Biochemist: The target is a bacterial SpoVG family protein: MKVSVKANKLEASSNNVQGLCTVTFGDAFAVKNISIVESKKGGNFVSMPSFKTKTVDEEGNPIFKDIAFPITKEFREKLFAKIMESYESGEAVEFEWE

The starting binder is a nanobody, numbered sequentially along its chain: QVQLVEYGGGSVQAGGYLRLSCVASGSLSNLFVTGWYRQAPGKERELVASISNFGQTNYADSVKGRFTISRDNAKNTVYLQMNSLKPEDTAVYYCAAEGRPPTNVDYWGQGTQVTVSS

This is the structural model for those sequences.
């Protein structure tokens, strides 16, 4: 299955978002609003689309749910490496996943 | 509020190893990034290593190849494996975390002392 990745650098952001990424599967299905975020704790990291639920845990902390995300470790590592590659180069990248 | 508690600090001779643990009071999946900072006497606090909620890692150049950060979501714990320790690694090590975007709330632990003697 062909996986296409394109990340675009953002010029300015009020919330440390450095880039936005779209991933397309088999030229048929796309996940948008994948972001590259500069952490306050250092480093740029991929943030998958998520939302804050109305519920809290036993400590009163917000609970978040991911909307779209890589399930397996092997695919996650490959996908995120390609997202960062596209972000750094500014070019689309593609790979095959079985 | 998320609370972070560090474990595993102590004294070791140069060339030795230590493993630090940071236990979070809430689910690690509700944090964006968790990491380790250190501060030696008279120096600024510096990043050592960080790990995202999806396992991406970042390391300071001074520790690359010697330290490994990892996480265990079932235990709500982030680990720092410190190998080939040097006297310059002597510092108070702090666990720190950043909440999910857009608020990115900061959380800090109380710190644990690591001492590396020659």
């Amino acid at each position: 299955m062909k996986v296409s990745v394109k990340a675009n650098k953002l010029e300015a952001s009020s919330n440390n978002v450095q880039g936005l990424c779209t991933v397309t599967f088999g030229d048929a299905f796309a996940v948008k609003n994948i972001s590259i975020v500069e952490s306050k704790k250092g480093g740029n990291f991929v943030s998958m689309p998520s939302f804050k639920t109305k519920t809290v845990d036993e400590e009163g902390n917000p609970i978040f749910k991911d909307i779209a995300f890589p399930i397996t470790k092997e695919f996650r590592e490959k996908l995120f490496a390609k997202i960062m590659e596209s972000y750094e180069s500014g070019e689309a990248v593609e790979f095959e996943w079985e | 509020q998320v609370q972070l508690v560090e474990y595993g600090g102590g004294s070791v001779q140069a060339g030795g190893y230590l493993r630090l643990s940071c236990v979070a009071s809430g689910s690690l999946s509700n944090l964006f990034v968790t990491g380790w900072y250190r501060q030696a006497p008279g120096k600024e606090r510096e990043l050592v290593a960080s790990i995202s909620n999806f396992g991406q890692t970042n390391y300071a150049d001074s520790v690359k190849g010697r330290f490994t950060i990892s996480r265990d979501n079932a235990k709500n714990t982030v680990y720092l494996q410190m190998n080939s320790l040097k006297p310059e690694d002597t510092a108070v090590y702090y666990c720190a975390a950043e909440g999910r975007p857009p608020t990115n709330v900061d959380y800090w632990g109380q710190g644990t002392q690591v001492t590396v003697s020659s």

Where do they meet?

Structural biologist: Mainly along target residues V37 to S50, with further contacts around N61 to F69 and at helical R76 and F80. All structures and binding outcomes here are computed rather than measured.

Biochemist: With the starting binder as the reference, does N30Y/S50A/A97I gain or lose affinity? N30 touches target I63 and hydrogen-bonds to the F64 backbone, binder S50 bonds to target G42's backbone, and A97 grazes target K41.

Structural biologist: It is predicted to lose affinity. No reliable pose emerges, so lost hydrogen bonds are only a possible cause.

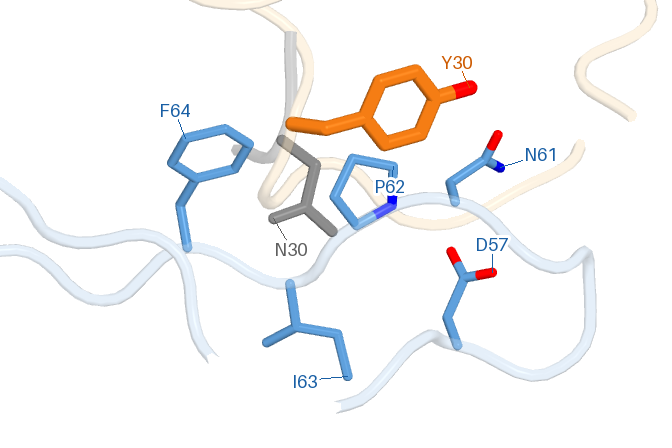
N30Y near target N61 to F64, with the old side chain gray, the new one orange and target residues blue. Each close-up shows one of several predicted models, with close polar atoms joined by dashes; only those that persist from model to model count as bonds in the text.

Biochemist: Would S27R/S52D strengthen the grip? S27 brushes target D57, and S52 in CDR2 rests against target F45.

Structural biologist: No, the predicted grip is much weaker, with no settled pose. A carboxylate may sit poorly against that ring, though either mutation could be responsible.

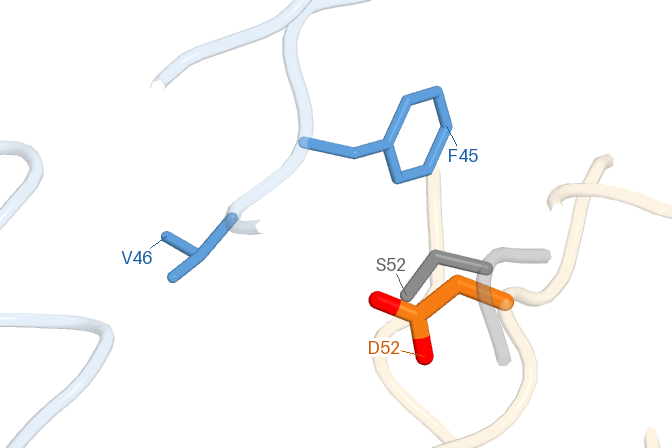
S52D beside target F45 and V46.

Biochemist: Is N58R/A97P/T103A the better binder? N58 contacts target G43 and F45, while A97 and T103 skim target K41 and K40.

Structural biologist: No, it is predicted worse. Its placement is uncertain, leaving no contacts to explain why.

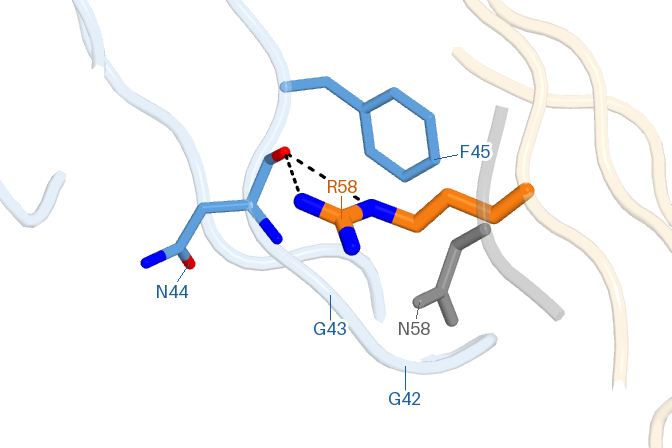
N58R beside target G42 to F45.

Biochemist: Does G26D/D106N leave binding better or worse? G26 lies at the edge of target D57 and N61, and D106 forms a salt bridge with target K41.

Structural biologist: Far worse in the prediction, and the pose is unresolved. Removing the lysine's charge partner or adding an acid near target D57 could each cost binding.

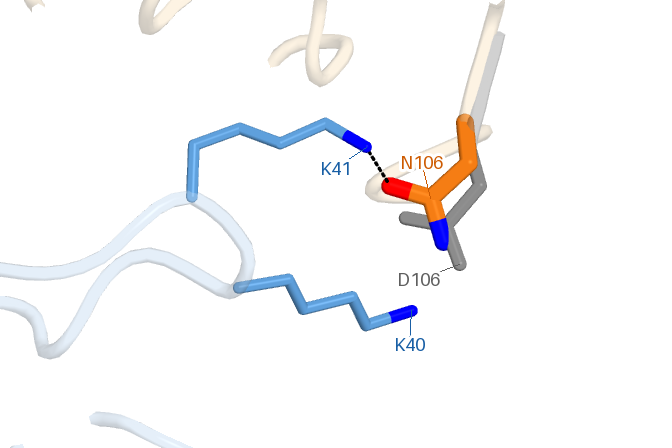
D106N with target K40 and K41.

Biochemist: What is your estimate for F32T/T57L? F32 in CDR1 lies against target V37, F45 and S47, while T57 just reaches F45.

Structural biologist: It weakens binding greatly, by this estimate, with no dependable pose. Threonine may be too small to cover that largely nonpolar patch, but T57L clouds the comparison.

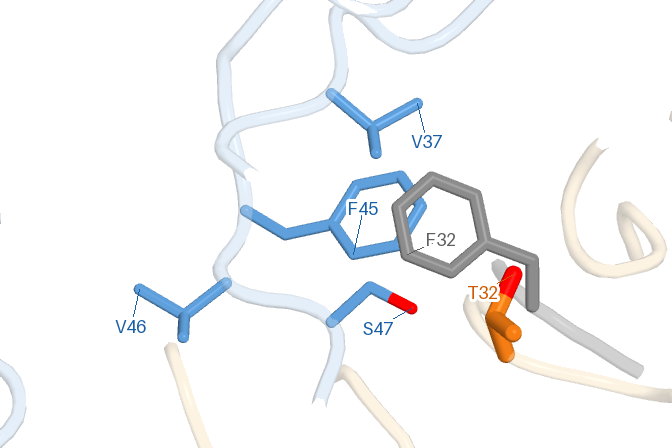
F32T facing target V37, F45 and S47.

Biochemist: Does F32H/D106R gain affinity? It changes that same phenylalanine and the acid paired with target K41.

Structural biologist: It loses a great deal of predicted affinity and cannot be placed reliably. Histidine is more polar than phenylalanine, and arginine could repel the lysine, so both are suspects.

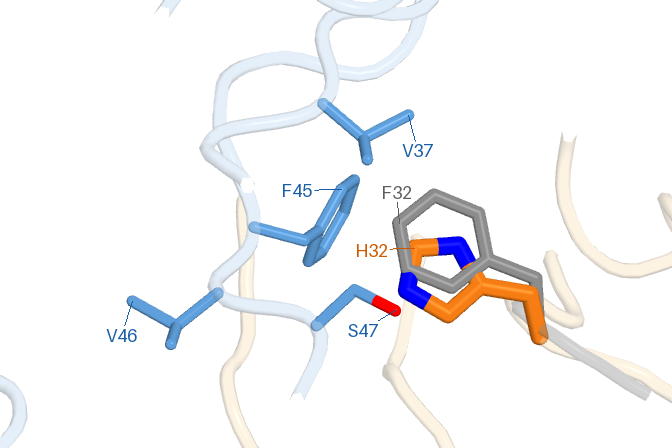
F32H facing target V37, F45 and S47.

Biochemist: Would N30Y/E98Q/N104D tighten the grip? N30 bonds to target F64's backbone. In CDR3, E98 hydrogen-bonds to target S39 and the K40 backbone, and N104's backbone bonds to K40.

Structural biologist: No, the modelled grip weakens, without a trustworthy pose. Both N30Y variants have now lost ground, but each carries other mutations.

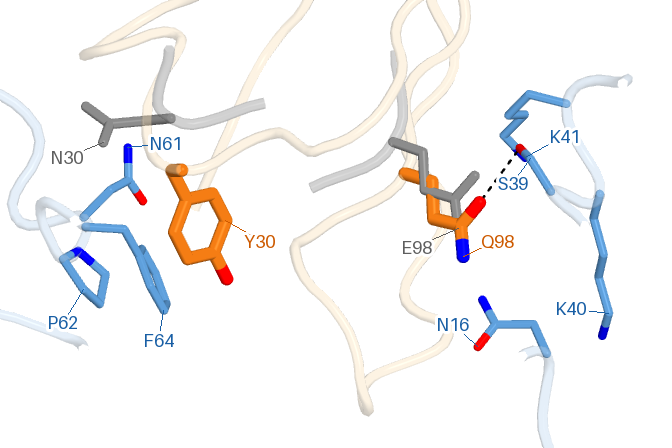
E98Q and N30Y with target residues including S39, K40 and F64.

Biochemist: Is F54W an improvement? F54 in CDR2 nestles among target M48, D66, F69, R76 and F80, and its backbone hydrogen-bonds to R76.

Structural biologist: Yes, it is predicted better and becomes the reference. Tryptophan keeps all those contacts, and its larger ring probably fills the mostly hydrophobic pocket more fully. That apparently outweighs small losses elsewhere, including binder S50's bond to target G42.

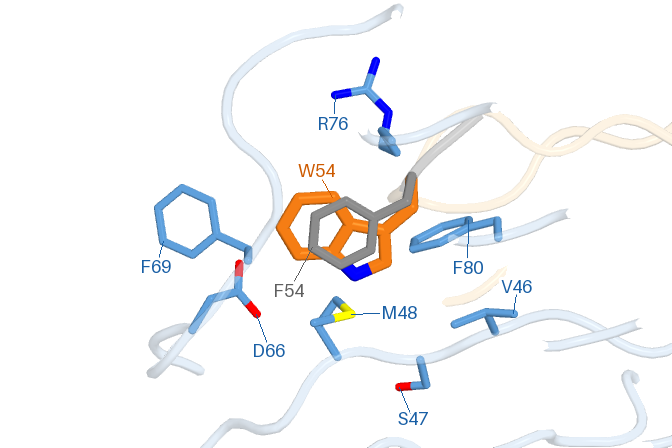
F54W among target M48, D66, F69, R76 and F80.

Biochemist: Is binding better or worse with G26Y? The glycine has no persistent target contact in this reference.

Structural biologist: Neither; predicted binding looks about equal, so the reference stays. Tyrosine reaches target D57, N61 and P62 and bonds to the P62 backbone, yet these additions bring no clear benefit.

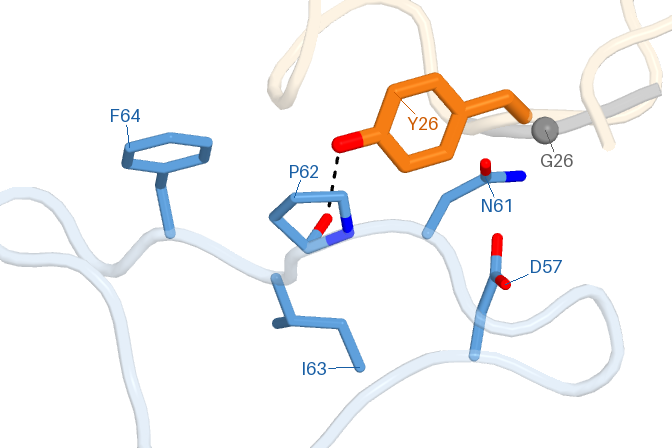
G26Y near target D57, N61 and P62.

Biochemist: How do you rate G55V/A96T? G55 makes no lasting contact, and A96 touches target K41.

Structural biologist: It strengthens binding greatly, by this estimate, and is the new reference. V55 meets target R76, T96 adds a hydrogen bond to target K41, and binder S50 now bonds to the backbone of target K41 and G42. Extra packing and a better-held lysine loop could both contribute.

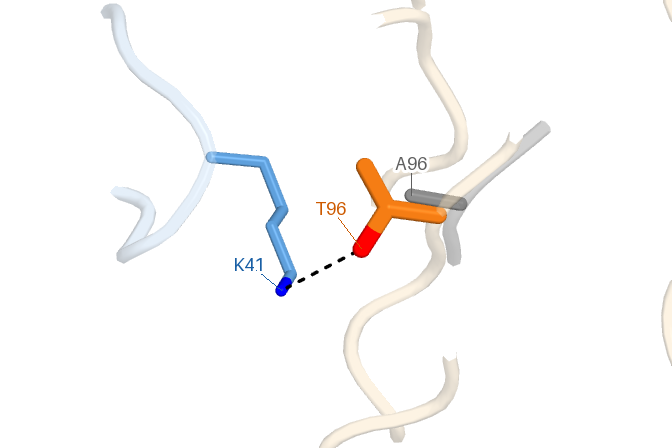
A96T beside target K41.

Biochemist: Does N58Y/R100Y gain or lose affinity? N58 lies along target G42, G43 and F45. R100 bonds to target S50, touches F64 and forms a salt bridge with D66.

Structural biologist: It loses heavily in predicted affinity. Y58 keeps the same neighbours, and Y100 still reaches target S50 and F64, but the salt bridge disappears, as does binder N30's bond to F64. The missing charge pair is a plausible cause.

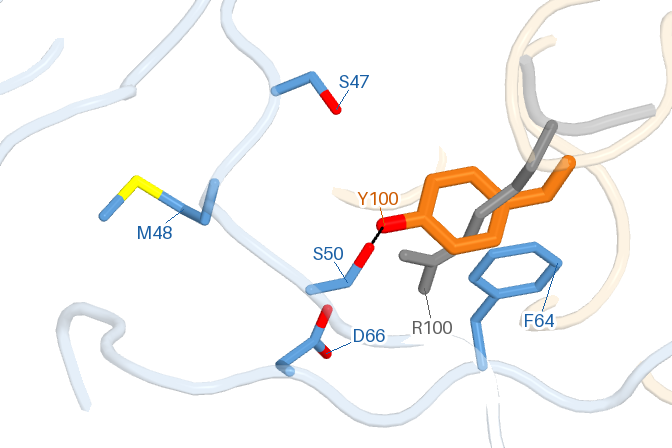
R100Y with target S50, F64 and D66.

Biochemist: Would S50P/S52F/N58D strengthen the grip? Binder S50 bonds to the backbone of target K41 and G42, S52 touches target F45, and N58 lies alongside both G42 and F45.

Structural biologist: No, the predicted grip is far weaker, with no convincing pose. Proline removes the hydroxyl and phenylalanine may crowd target F45, but the effects cannot be separated.

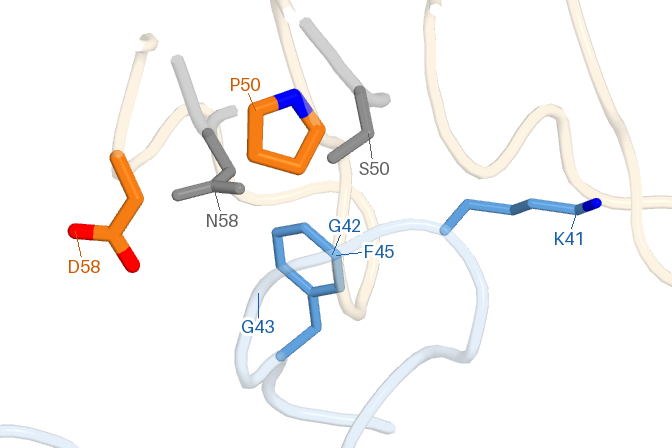
S50P and N58D near target K41, G42 and F45, with the variant laid onto the earlier design's pose.

Biochemist: Is N58Y alone better, replacing the asparagine against target G42, G43 and F45?

Structural biologist: No, it is predicted comparable, and the reference stands. Tyrosine touches the same three residues. Its tolerance here points to R100Y as the damaging half of the earlier pair.

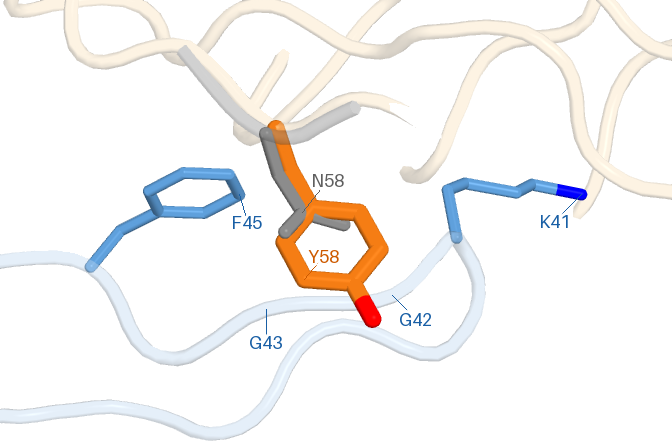
N58Y beside target G42, G43 and F45.

Biochemist: Does F32V leave binding better or worse? The ring currently contacts target V37, S39 and F45.

Structural biologist: Much worse, as modelled. Valine holds no steady contact, and nearby binder residues slip too: N30 loses its bond to target F64, and V33 leaves target S39. Being hydrophobic seems insufficient without the ring's reach.

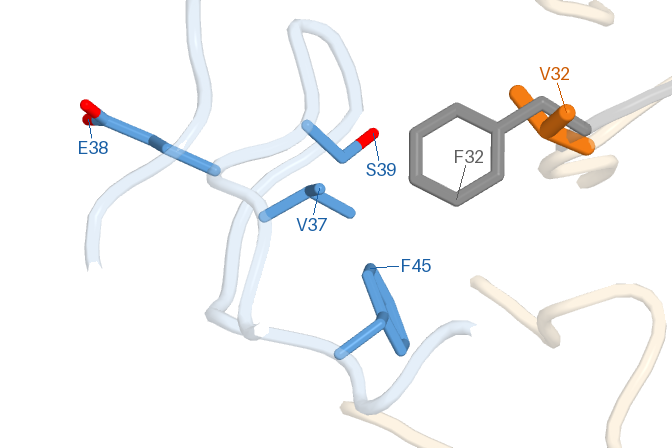
F32V facing target V37, S39 and F45.

Biochemist: What is your estimate for G26Y/N58Y/N104L? G26 has no regular partner, N58 meets target G42, G43 and F45, and N104's backbone bonds to target K40.

Structural biologist: It strengthens binding, by this estimate, and becomes the reference. Y26 touches target N61 and P62, bonding to the P62 backbone, while Y58 retains only G42. L104 trades the K40 bond for contact with target N16 and V37, and binder P101 also reaches V37. Each tyrosine was neutral alone, so leucine's nonpolar packing may matter, although the mutations could act together.

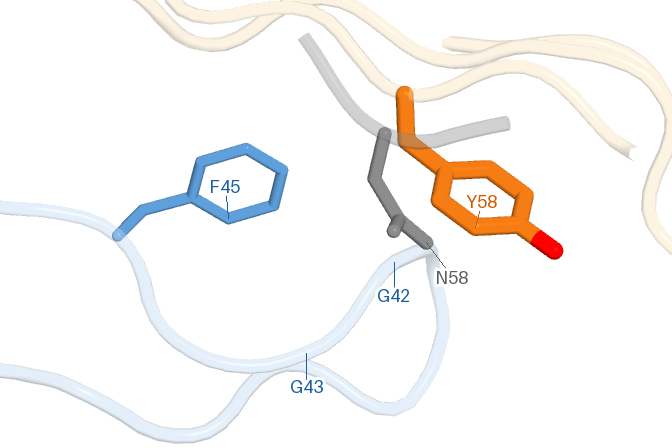
N58Y with target G42, G43 and F45.

Biochemist: Does F32E/Y58H/P102T gain affinity? F32 covers target V37, F45 and S47, Y58 touches target G42, and P102's backbone bonds to target N16.

Structural biologist: It loses a large amount of predicted affinity. E32 keeps target F45 and bonds to S47 but leaves V37. H58 retains G42, while T102 only brushes N16 and V37. Binder P101 and L104 also leave target V37, so uncovering that valine may be costly.

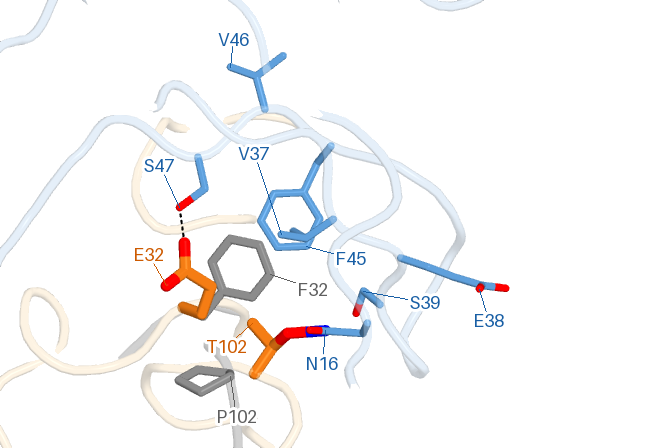
F32E and P102T with target N16, V37, F45 and S47.

Biochemist: Would S52Y improve the grip? The serine still rests against target F45.

Structural biologist: No, the predicted grip is far weaker, and no clear pose survives. This single mutation suggests there is little room here, consistent with the losses in variants carrying aspartate or phenylalanine.

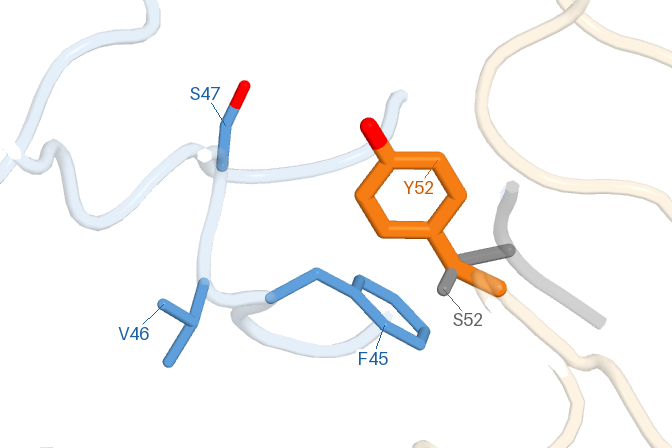
S52Y beside target F45, V46 and S47.

Biochemist: Is P102Q the better binder? It replaces the proline whose backbone bonds to target N16.

Structural biologist: No, it is predicted worse. Glutamine loses that bond and only grazes target S50 and F64, while binder L104 loses target N16 and V37. Proline's rigidity probably holds CDR3 in a useful shape.

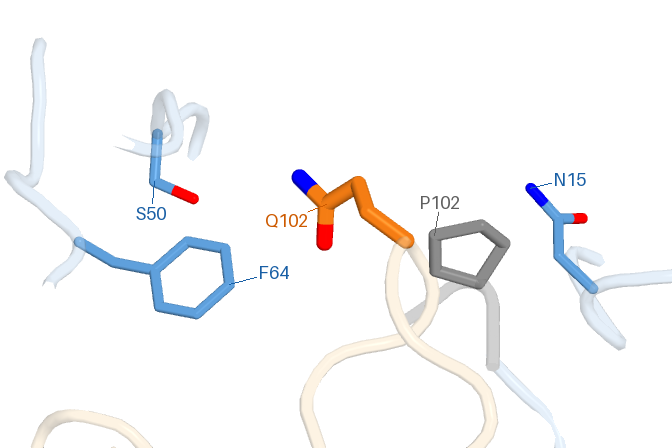
P102Q with target N15, S50 and F64.

Biochemist: Which design is best overall?

Structural biologist: The one carrying G26Y/F54W/G55V/N58Y/A96T/N104L, predicted to bind far better than the start, with a confidently modelled interface: QVQLVEYGGGSVQAGGYLRLSCVASYSLSNLFVTGWYRQAPGKERELVASISNWVQTYYADSVKGRFTISRDNAKNTVYLQMNSLKPEDTAVYYCTAEGRPPTLVDYWGQGTQVTVSS

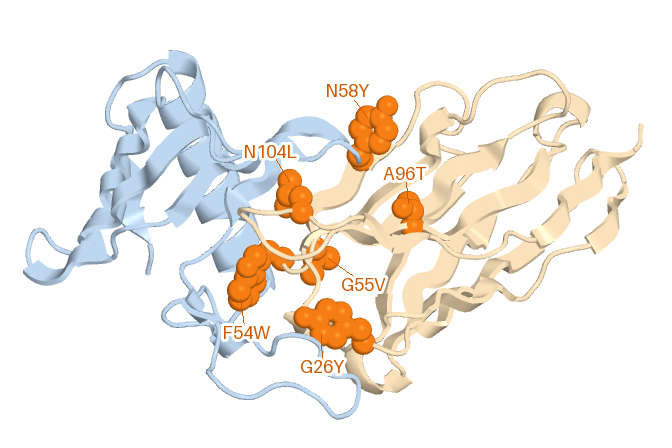
The final complex, with the target pale blue, the binder pale orange and side chains that differ from the start as orange spheres.

Biochemist: What does this target want from a binder?

Structural biologist: The predictions favor a large aromatic at binder position 54, tryptophan over phenylalanine, in the pocket lined by target M48, F69, R76 and F80. They also favor phenylalanine at 32 against target V37 and F45, a small residue at 52 beside F45, and arginine at 100 paired with target D66.

The target's S39 to K41 stretch appears to suit polar partners: binder S50, T96, E98 and D106. Proline at 102 seems to position L104 against target N16 and V37. Support for V55, T96 and L104 comes only from combinations, and the tyrosines at 26 and 58 add little alone.

The predictions argue against shrinking F32 or making it polar, putting bulk at 52, and replacing P102. Variants that remove the salt bridge at 100 or 106 also fare badly, though always with another mutation present.